Designing a nanobody against a bacterial dihydrodipicolinate synthase family protein

The target is a bacterial protein of the dihydrodipicolinate synthase family, and the binder is a nanobody, a single antibody domain of 120 residues.

Target sequence: MSEANQRRAGGRDPLFRGVGVALLTLFGSQGQVDAAATAEHAERLLAEGVRAILGVGTTGEAITLSEQERVDVLTALRNVVPAEVPLIAGTGAASAYQAERLTAAARDAGADAVLALSPPRSMDLQGYYERVAKAADGIPVLAYHFPAASSPGIDVDTLVGLPVHGVKDSSGEPARLLAILPRFDGDVFVGSAALLSYAGPLGCDGALLALANLEPRTCAAAFTGDAGAQLALADSHFAATRDFPRTLKRLLADRHGTSPASRL

Starting nanobody: QVQLVESGGGLVQPGGSLRLSCAASGFTFSDYYMSWVRQAPGEGFEWVSSISIDGDAGDGDSAKGRFTTSRDDAKNTLYLQMSNLQPEDTGVYYCATIVIHDLEVGLSSWGQGTQVTVSS

In silico complex, binder last:
């Protein structure tokens, strides 16, 4: 058994284990944030066993939210998310200045951790994450690698040296997980629902998934390595990608009567 | 190579109007949701609007009722018609593609921006 396998297999205490949700933000019919409906949706998912709530992330349409609207959503979520489940706030921005402000506001609203998307084409990711970590003032910071939206993201050599508690990897690249796990001592969360049955057995600590808004139990089963559960997600996954997040919200509305409104 | 080039900014008096354009090339424009964002001096980015591939637009609170976002897929051009401009609307206006990848969404390609200045 390799030394890398032994390090990943024992003694670690990650922020959470298993499947967390990248939570949708629900809006009223006039396009206004509906923080209460968003919190009710989170409560439903908690009852279905999600292990973490990521609020006001990219799936939460964070690019459309004002700083006050983000605080309003996080405050409502804090009231329903129990202490044993981490409330994670999305706080990344194109500048360290804005990411610091968002991070401090999320901490003050009661977030247990923050997820900070790397800025596009940054020449100083170390400096960016140092400033976010200072603003986080003791709560964990997760780096967020999403190169499709914020190119080029975080190469593995850089990631290993960042002052972060973990990483959310939304590259969709299975070989990148192979590169990260032997070298990175922090938490590793996958953002791709298509990689669950690979990533879980490989040793990723968990997942933070948009698809968990609709299929939390099937996502959790797939993360254990259940290929049947992974295949069962296919129809929902590909339906949702065509018009994201609108289709996901319509599917949720059909099931639970929630608002299908989106700002994107 | 995705390219977005904004134009139509300038100096305008309060109450005035401007039409911003964003010329797109290097991708299939009609397949992409698009967004306008702005940045006032010393501030972060503020979402102005987004528009779907079907032409359905969503606006931020500050833009509601004064700005109209449209697209012309035949010309690969995104538009922002601004009316009743106020000094608070001063800033650099950017267009961006909205990317959807693996059930995640974000602003991917950005233009260089065009300056809008509202002052008497």
């Amino acid at each position: 058994m390799s030394e890398a396998n032994q390090r990943r297999a024992g003694g670690r205490d990650p922020l959470f284990r298993g499947v967390g949700v990248a939570l949708l933000t629900l809006f009223g019919s006039q396009g206004q944030v509906d923080a209460a409906a968003t919190a009710e949706h989170a409560e439903r998912l908690l009852a279905e066993g999600v292990r973490a709530i990521l609020g006001v992330g990219t799936t939460g349409e964070a690019i459309t939210l004002s700083e006050q609207e983000r605080v309003d959503v996080l405050t409502a979520l804090r009231n329903v998310v129990p202490a044993e489940v981490p409330l994670i706030a999305g706080t990344g921005a194109a500048s360290a200045y804005q990411a610091e402000r968002l991070t401090a506001a999320a901490r003050d609203a009661g977030a247990d951790a923050v997820l900070a998307l790397s800025p596009p084409r940054s020449m100083d990711l170390q400096g960016y994450y140092e400033r976010v970590a200072k603003a986080a003032d003791g709560i964990p910071v997760l780096a967020y690698h999403f190169p499709a939206a914020s190119s080029p993201g975080i190469d593995v050599d850089t990631l290993v040296g960042l002052p972060v508690h973990g990483v959310k990897d939304s590259s969709g690249e299975p070989a990148r997980l192979l590169a990260i796990l032997p070298r990175f001592d922090g938490d590793v969360f996958v953002g791709s629902a298509a990689l669950l049955s690979y990533a879980g057995p490989l040793g990723c600590d968990g997942a933070l998934l948009a698809l968990a808004n609709l299929e939390p139990r099937t996502c959790a089963a797939a993360f254990t390595g259940d290929a049947g559960a992974q295949l069962a997600l296919a129809d929902s996954h590909f339906a949702a990608t065509r018009d994201f997040p609108r289709t996901l919200k319509r599917l949720l509305a059909d099931r639970h009567g929630t608002s299908p409104a989106s700002r994107l | 190579q995705v390219q977005l080039v904004e134009s139509g900014g300038g100096l305008v008096q309060p109450g005035g109007s401007l039409r911003l354009s964003c010329a797109a090339s290097g991708f299939t424009f009609s397949d992409y949701y698009m967004s306008w964002v702005r940045q006032a001096p010393g501030e972060g980015f503020e979402w102005v609007s987004s528009i779907s591939i079907d032409g359905d637009a969503g606006d931020g609170d500050s833009a509601k009722g004064r700005f109209t976002t449209s697209r012309d897929d035949a010309k690969n051009t995104l538009y922002l018609q601004m009316s009743n401009l106020q000094p608070e609307d001063t800033g650099v206006y950017y267009c961006a593609t909205i990317v959807i990848h693996d059930l995640e969404v974000g602003l991917s390609s950005w233009g260089q921006g065009t300056q809008v200045t509202v002052s008497s």

The site includes a largely nonpolar pocket formed by target Leu211, His237, Ala240, Thr241 and Phe244, and a polar cluster of Tyr144, Lys168 and Ser170. The nanobody's third variable loop, CDR3, reaches both, placing Leu103 in the pocket and Glu104 in a salt bridge with Lys168. Binder framework residues Phe45 and Trp47 rest against target Ala94 and Ile63, respectively. Numbering runs sequentially along each chain and follows no antibody scheme.

All structures and mutational effects described here are inferred from computer predictions, and none is measured. Each variant is built on the running best and compared with it.

The first variant is L103N, in CDR3, where the leucine touches all five residues of the target's pocket. Scoring of L103N places its predicted binding far below the running best. The model finds no reliable placement for the nanobody. Asparagine is close to leucine in size but polar, so it probably gains too little in this pocket to pay for shedding its water.

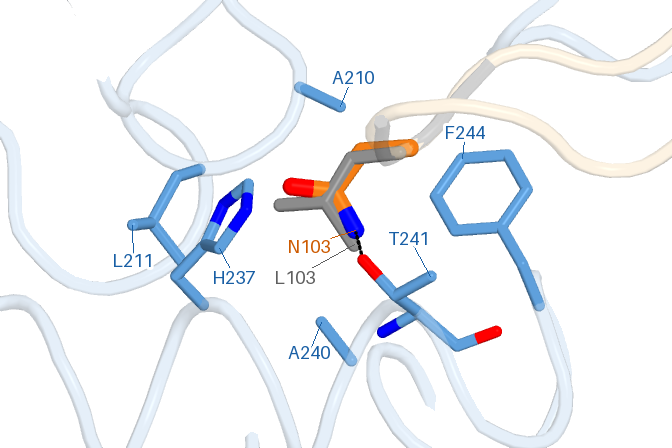
L103N near target Leu211, His237 and Phe244, with the old side chain gray, the new one orange and target residues blue. The close-ups each come from a single predicted structure, whose polar contacts are dashed; a bond that most other predictions lack is treated as absent in the text.

Next comes S52G/I100V. Ser52, in CDR2, grazes target Arg246, while Ile100, in CDR3, lies against target Phe244. Once both mutations are introduced, the predicted interaction persists essentially unaltered, and the starting design stays. Gly52 has no consistent partner, but Val100 still meets Phe244. A slightly smaller branched side chain seems adequate there, and the serine appears to contribute little.

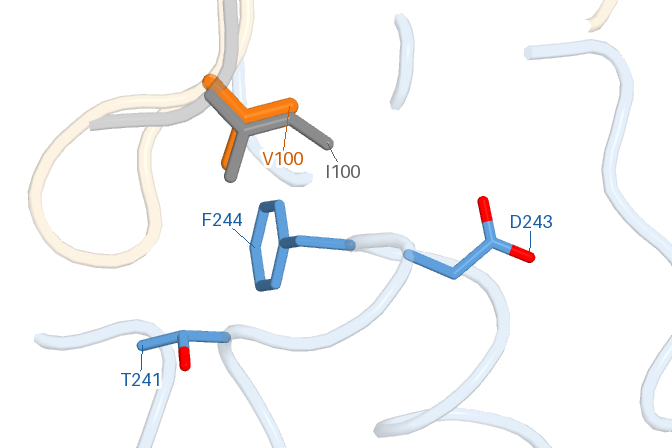
I100V beside target Thr241, Asp243 and Phe244.

G106A/L107F enlarges two CDR3 neighbors. Gly106 brushes target Ala149, and Leu107 rests on target Ile63. With this pair, predicted binding suffers. The complex is too uncertain to read contacts from. Either the added methyl or the aromatic ring could crowd the interface, and this variant cannot distinguish them.

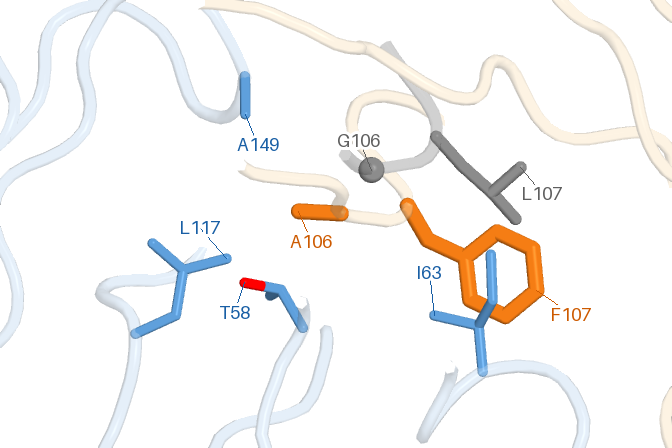
G106A/L107F with target Thr58, Ile63, Leu117 and Ala149.

S108G removes a CDR3 hydroxyl that hydrogen-bonds to the backbone of target Ala148. The S108G variant should, by prediction, bind more tightly than the running best, and it takes over that role. Gly108 only skims target Ala149, so the contacts do not explain the gain. Glycine may let the loop adopt a backbone shape worth more than the lost bond.

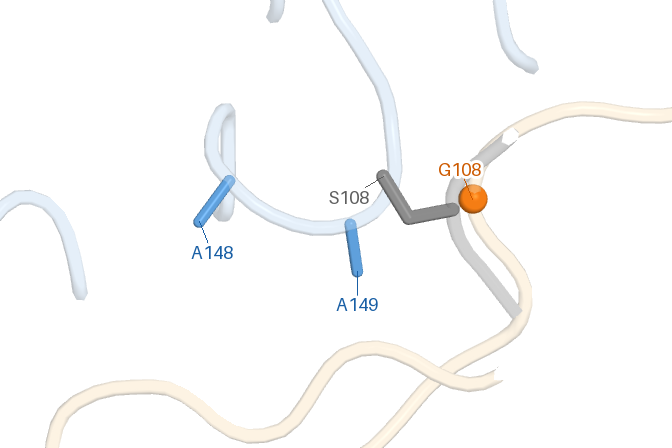
S108G next to target Ala148 and Ala149.

L103S returns to the leucine that fills the target's pocket between Leu211 and Phe244. Scoring puts the computed binding of L103S far below the running best. No dependable pose emerges. Serine is both small and polar, so it would probably leave much of the pocket empty while offering little in exchange.

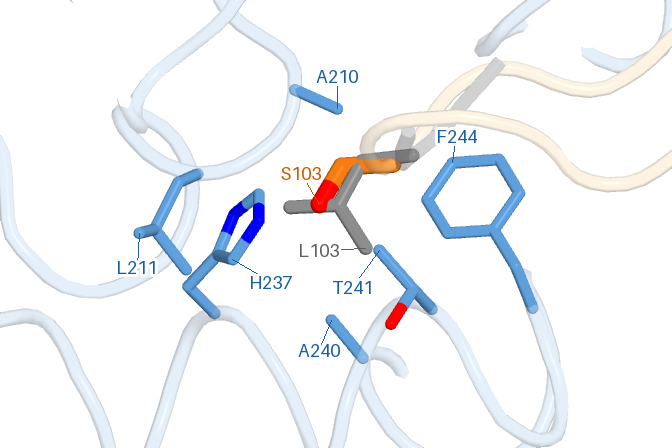
L103S among target Leu211, His237, Ala240, Thr241 and Phe244.

Y33W/D102E alters two polar contacts. Tyr33, in CDR1, hydrogen-bonds to target Asp243, and Asp102, in CDR3, packs against and hydrogen-bonds to target Ser192. Once the pair is in place, the modelled interaction weakens. Trp33 leans on target Leu264 without the Asp243 bond, while Glu102 keeps both Ser192 contacts. The binder's Leu103 backbone gains a hydrogen bond to target Thr59, and its Glu104 stops packing against target Ser170. The cost may come from the missing bond to Asp243 or from the longer acid shifting the loop.

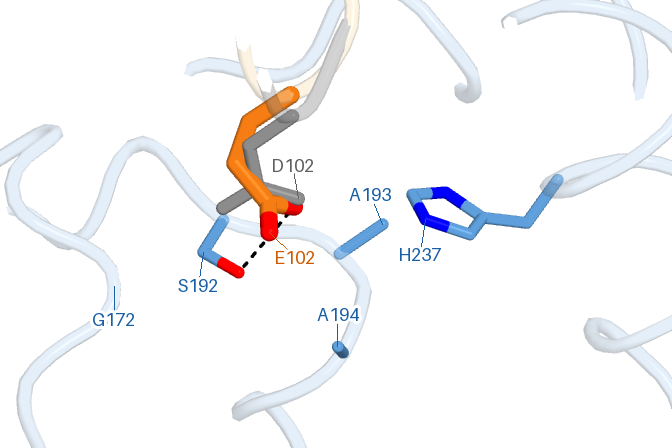
D102E with target Gly172, Ser192 and His237.

V105W changes a CDR3 valine nestled among target Thr58, Phe244 and Leu264. In this case, predicted binding suffers badly. The model cannot settle on an arrangement of the two proteins. Tryptophan's double ring is probably much too large for a space bounded by three target residues.

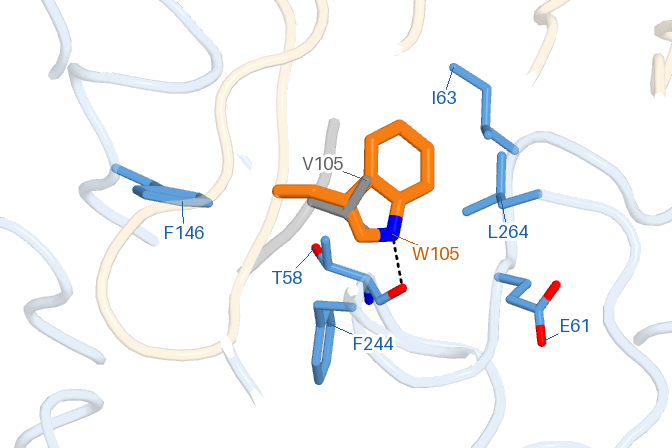
V105W amid target Thr58, Phe146, Phe244 and Leu264.

I100P replaces the CDR3 isoleucine lying against target Phe244. This variant is expected to bind far less tightly than the running best. Its placement on the target is unresolved. Since valine was tolerated here alongside S52G, the trouble is more likely proline's effect on the backbone, which it stiffens and deprives of an amide hydrogen, than its smaller size.

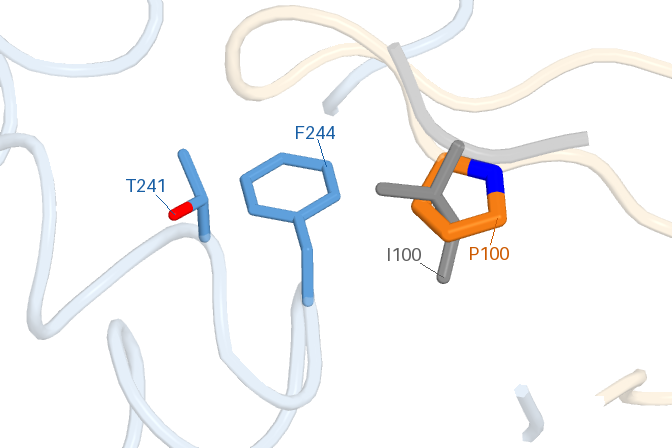
I100P beside target Thr241 and Phe244.

Y33K/L103D introduces two charges, replacing the tyrosine bonded to target Asp243 and the leucine in the pocket. Scoring of Y33K/L103D places its predicted binding about level with the running best, which is retained. Lys33 forms a salt bridge with Asp243 and hydrogen-bonds to the backbone of target Phe244 and Leu264. Asp103 touches target Ala210 and hydrogen-bonds to the backbone of target Leu211. Elsewhere, binder Asp54 pairs with target Arg246, and binder Ile100 gains contact with target Thr241 and Asp243. This polar network may offset the lost leucine packing, though neither mutation is tested alone.

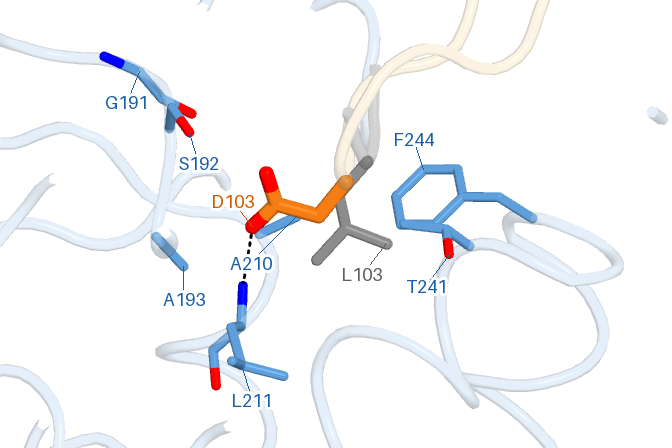
L103D with target Ser192, Ala210, Leu211 and Phe244.

V99Y/I100W puts aromatic rings at adjacent CDR3 positions. Val99 sits against target Ala148 and Ala149, and Ile100 against target Phe244. Once these are introduced, the computed interaction weakens sharply. There is no trustworthy structure to inspect. One or both rings probably demand more room than the loop has against the target.

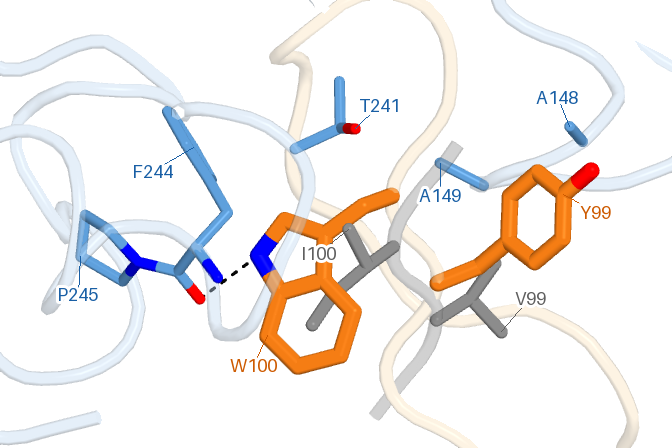
V99Y/I100W near target Ala148, Ala149, Thr241 and Phe244.

L103I swaps the leucine touching the five pocket residues for its isomer. As for L103I, predicted binding suffers severely. The nanobody again lacks a well-defined position. Isoleucine is just as large and hydrophobic but branches closer to the backbone, which suggests that shape matters as well as greasiness. Notably, the one replacement that held level, aspartate with Y33K, made a different set of contacts.

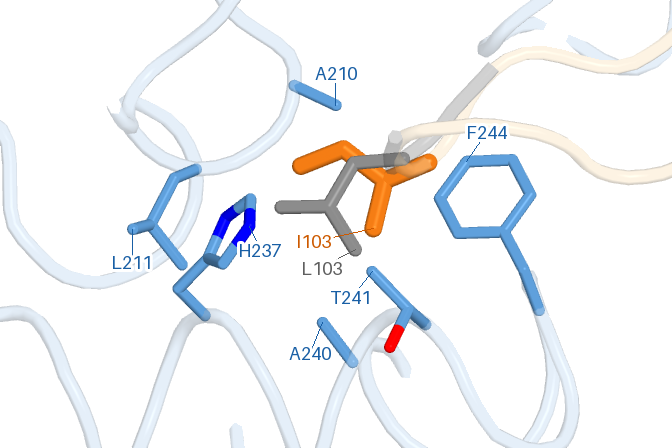
L103I among target Leu211, His237, Ala240, Thr241 and Phe244.

G58W moves to CDR2, where the glycine makes only glancing contact with target Arg263. The G58W variant is predicted to bind less tightly than the running best. Trp58 does reach target Gly31, Ser262 and Arg263, so added contact alone does not account for the result. The loop may depend on glycine's flexibility.

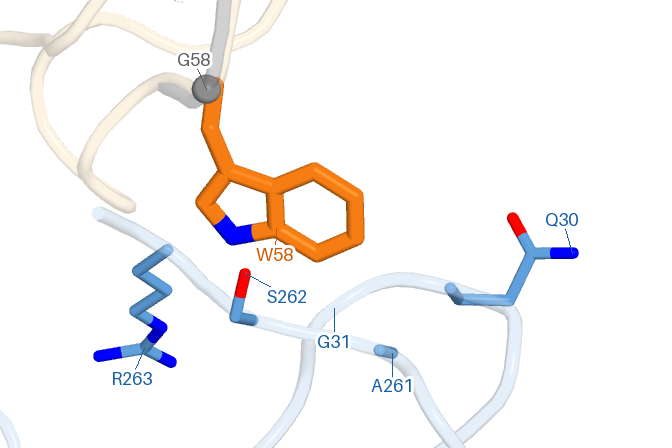
G58W by target Gly31, Ser262 and Arg263.

G58L tries a smaller, aliphatic side chain at the same glycine near target Arg263. Scoring again places modelled binding below the running best. Leu58 lies against target Arg246, Arg263 and Leu264. Two different hydrophobic residues thus add contacts without benefit, suggesting either that the backbone prefers glycine or that this arginine-rich edge is a poor home for greasy bulk.

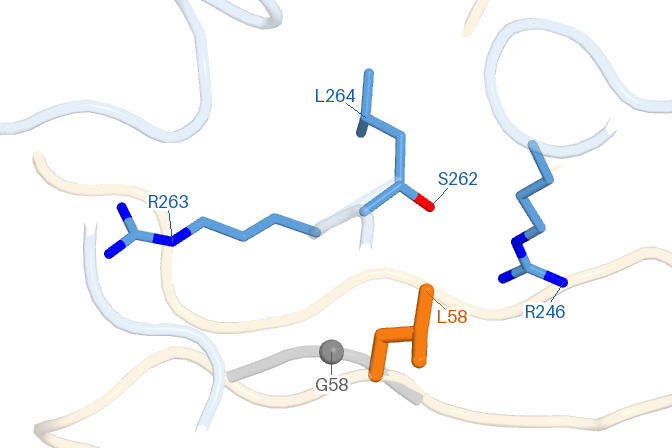
G58L by target Arg246, Arg263 and Leu264.

L107K/G108F changes the CDR3 leucine resting on target Ile63 and the glycine skimming target Ala149. With both introduced, the predicted interaction weakens greatly. The model offers no convincing pose. Lysine would bring a charge to a nonpolar contact, and phenylalanine would add bulk where removing a side chain had helped, so either could be responsible.

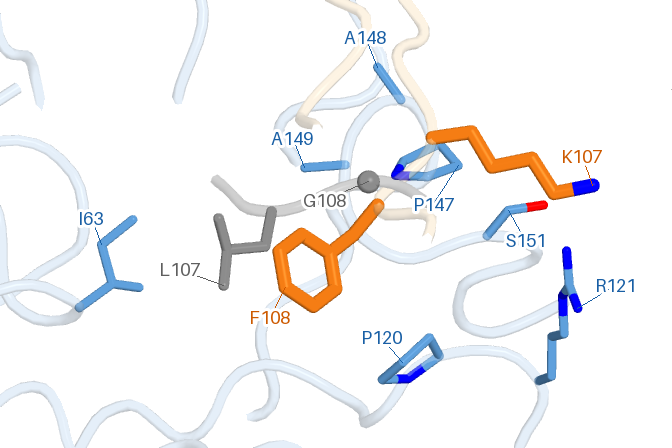
L107K/G108F laid onto the earlier design's pose, with target Ile63, Pro120, Ala148 and Ala149.

S52N/V105I makes two modest enlargements. Ser52 grazes target Arg246, and Val105 contacts target Thr58, Phe244 and Leu264. Here predicted binding improves, and the variant becomes the running best. Asn52 still hardly reaches Arg246, and Ile105 keeps the valine's three partners. Binder Glu104 loses its hydrogen bond to target Thr58 and its packing against target Ser170. The contacts offer no clear explanation; isoleucine may fill its space more snugly, but the two mutations share the credit.

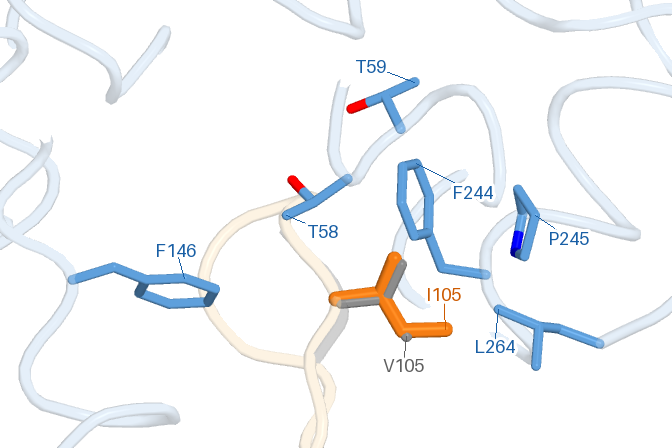
V105I amid target Thr58, Phe244 and Leu264.

I105A trims that isoleucine, which touches target Thr58, Phe244 and Leu264, to a methyl group. The I105A variant is expected to bind less tightly than the running best. Ala105 retains only Phe244, although binder Ile98 picks up a contact with target Ile63. Taken with the tryptophan result, this suggests that position 105 needs a medium-sized side chain to fill the space without overflowing it.

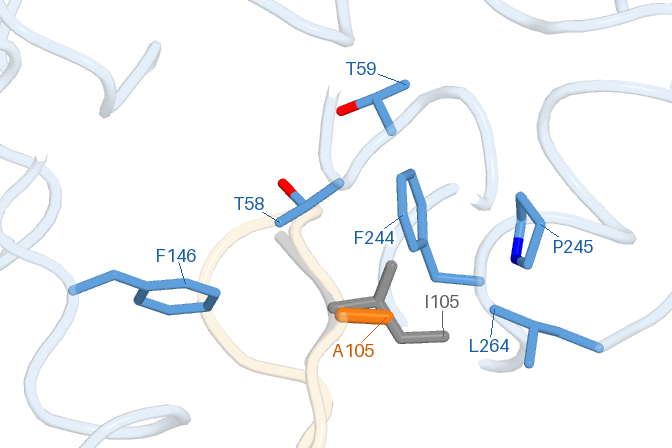
I105A amid target Thr58, Phe244 and Leu264.

N52D/G106A changes the asparagine at the edge of target Arg246 and the glycine that lightly touches target Phe146 and Ala149. Scoring of N52D/G106A places its predicted binding above the running best, and both mutations are kept. Asp52 forms a salt bridge with Arg246, Ala106 packs against Phe146, and binder framework Trp110 now meets target Ala94. A complementary charge and a well-placed methyl could each help. Alanine's presence here also points to L107F as the likelier problem in the earlier pair, although the surrounding sequence has since changed.

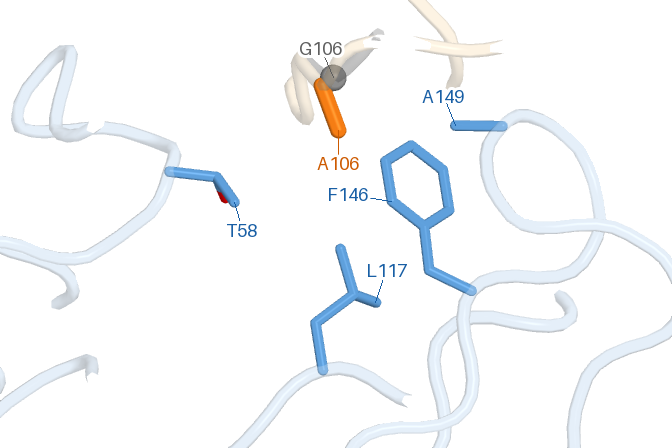
G106A with target Thr58, Leu117, Phe146 and Ala149.

That variant is the overall best. It carries S52D/V105I/G106A/S108G relative to the start, is predicted to bind far better, and has a confidently modelled interface.

Final nanobody: QVQLVESGGGLVQPGGSLRLSCAASGFTFSDYYMSWVRQAPGEGFEWVSSIDIDGDAGDGDSAKGRFTTSRDDAKNTLYLQMSNLQPEDTGVYYCATIVIHDLEIALGSWGQGTQVTVSS

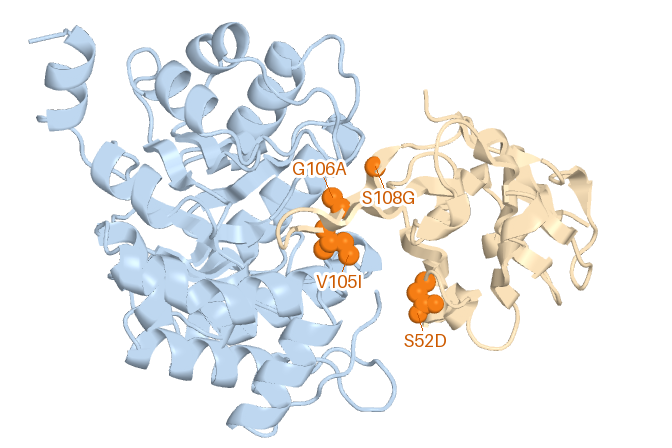
The final complex, with the target pale blue, the binder pale orange and the side chains that differ from the start as orange spheres.

Against this target, the predictions favor a closely fitted CDR3. They prefer leucine at binder position 103 for the pocket between target Leu211 and Phe244, a medium branched side chain at 100 and 105 against Phe244, and leucine at 107 on target Ile63. The best design has alanine at 106 against target Phe146 and glycine at 108. Binder His101 on target Phe146, Glu104 paired with target Lys168, and the framework contacts of Phe45 and Trp47 are present at both start and finish, but their importance is untested.

Around that core, the predictions favor polar partners for the target's polar groups: aspartate at binder position 52 for Arg246, a hydrogen-bond donor such as tyrosine at 33 for Asp243, and aspartate at 102 for Ser192. They disfavor proline at 100, alanine at 105, large hydrophobic residues in place of Gly58, and replacing Leu103 on its own, even with isoleucine. Every variant that adds an aromatic ring to CDR3 is also predicted to bind less well.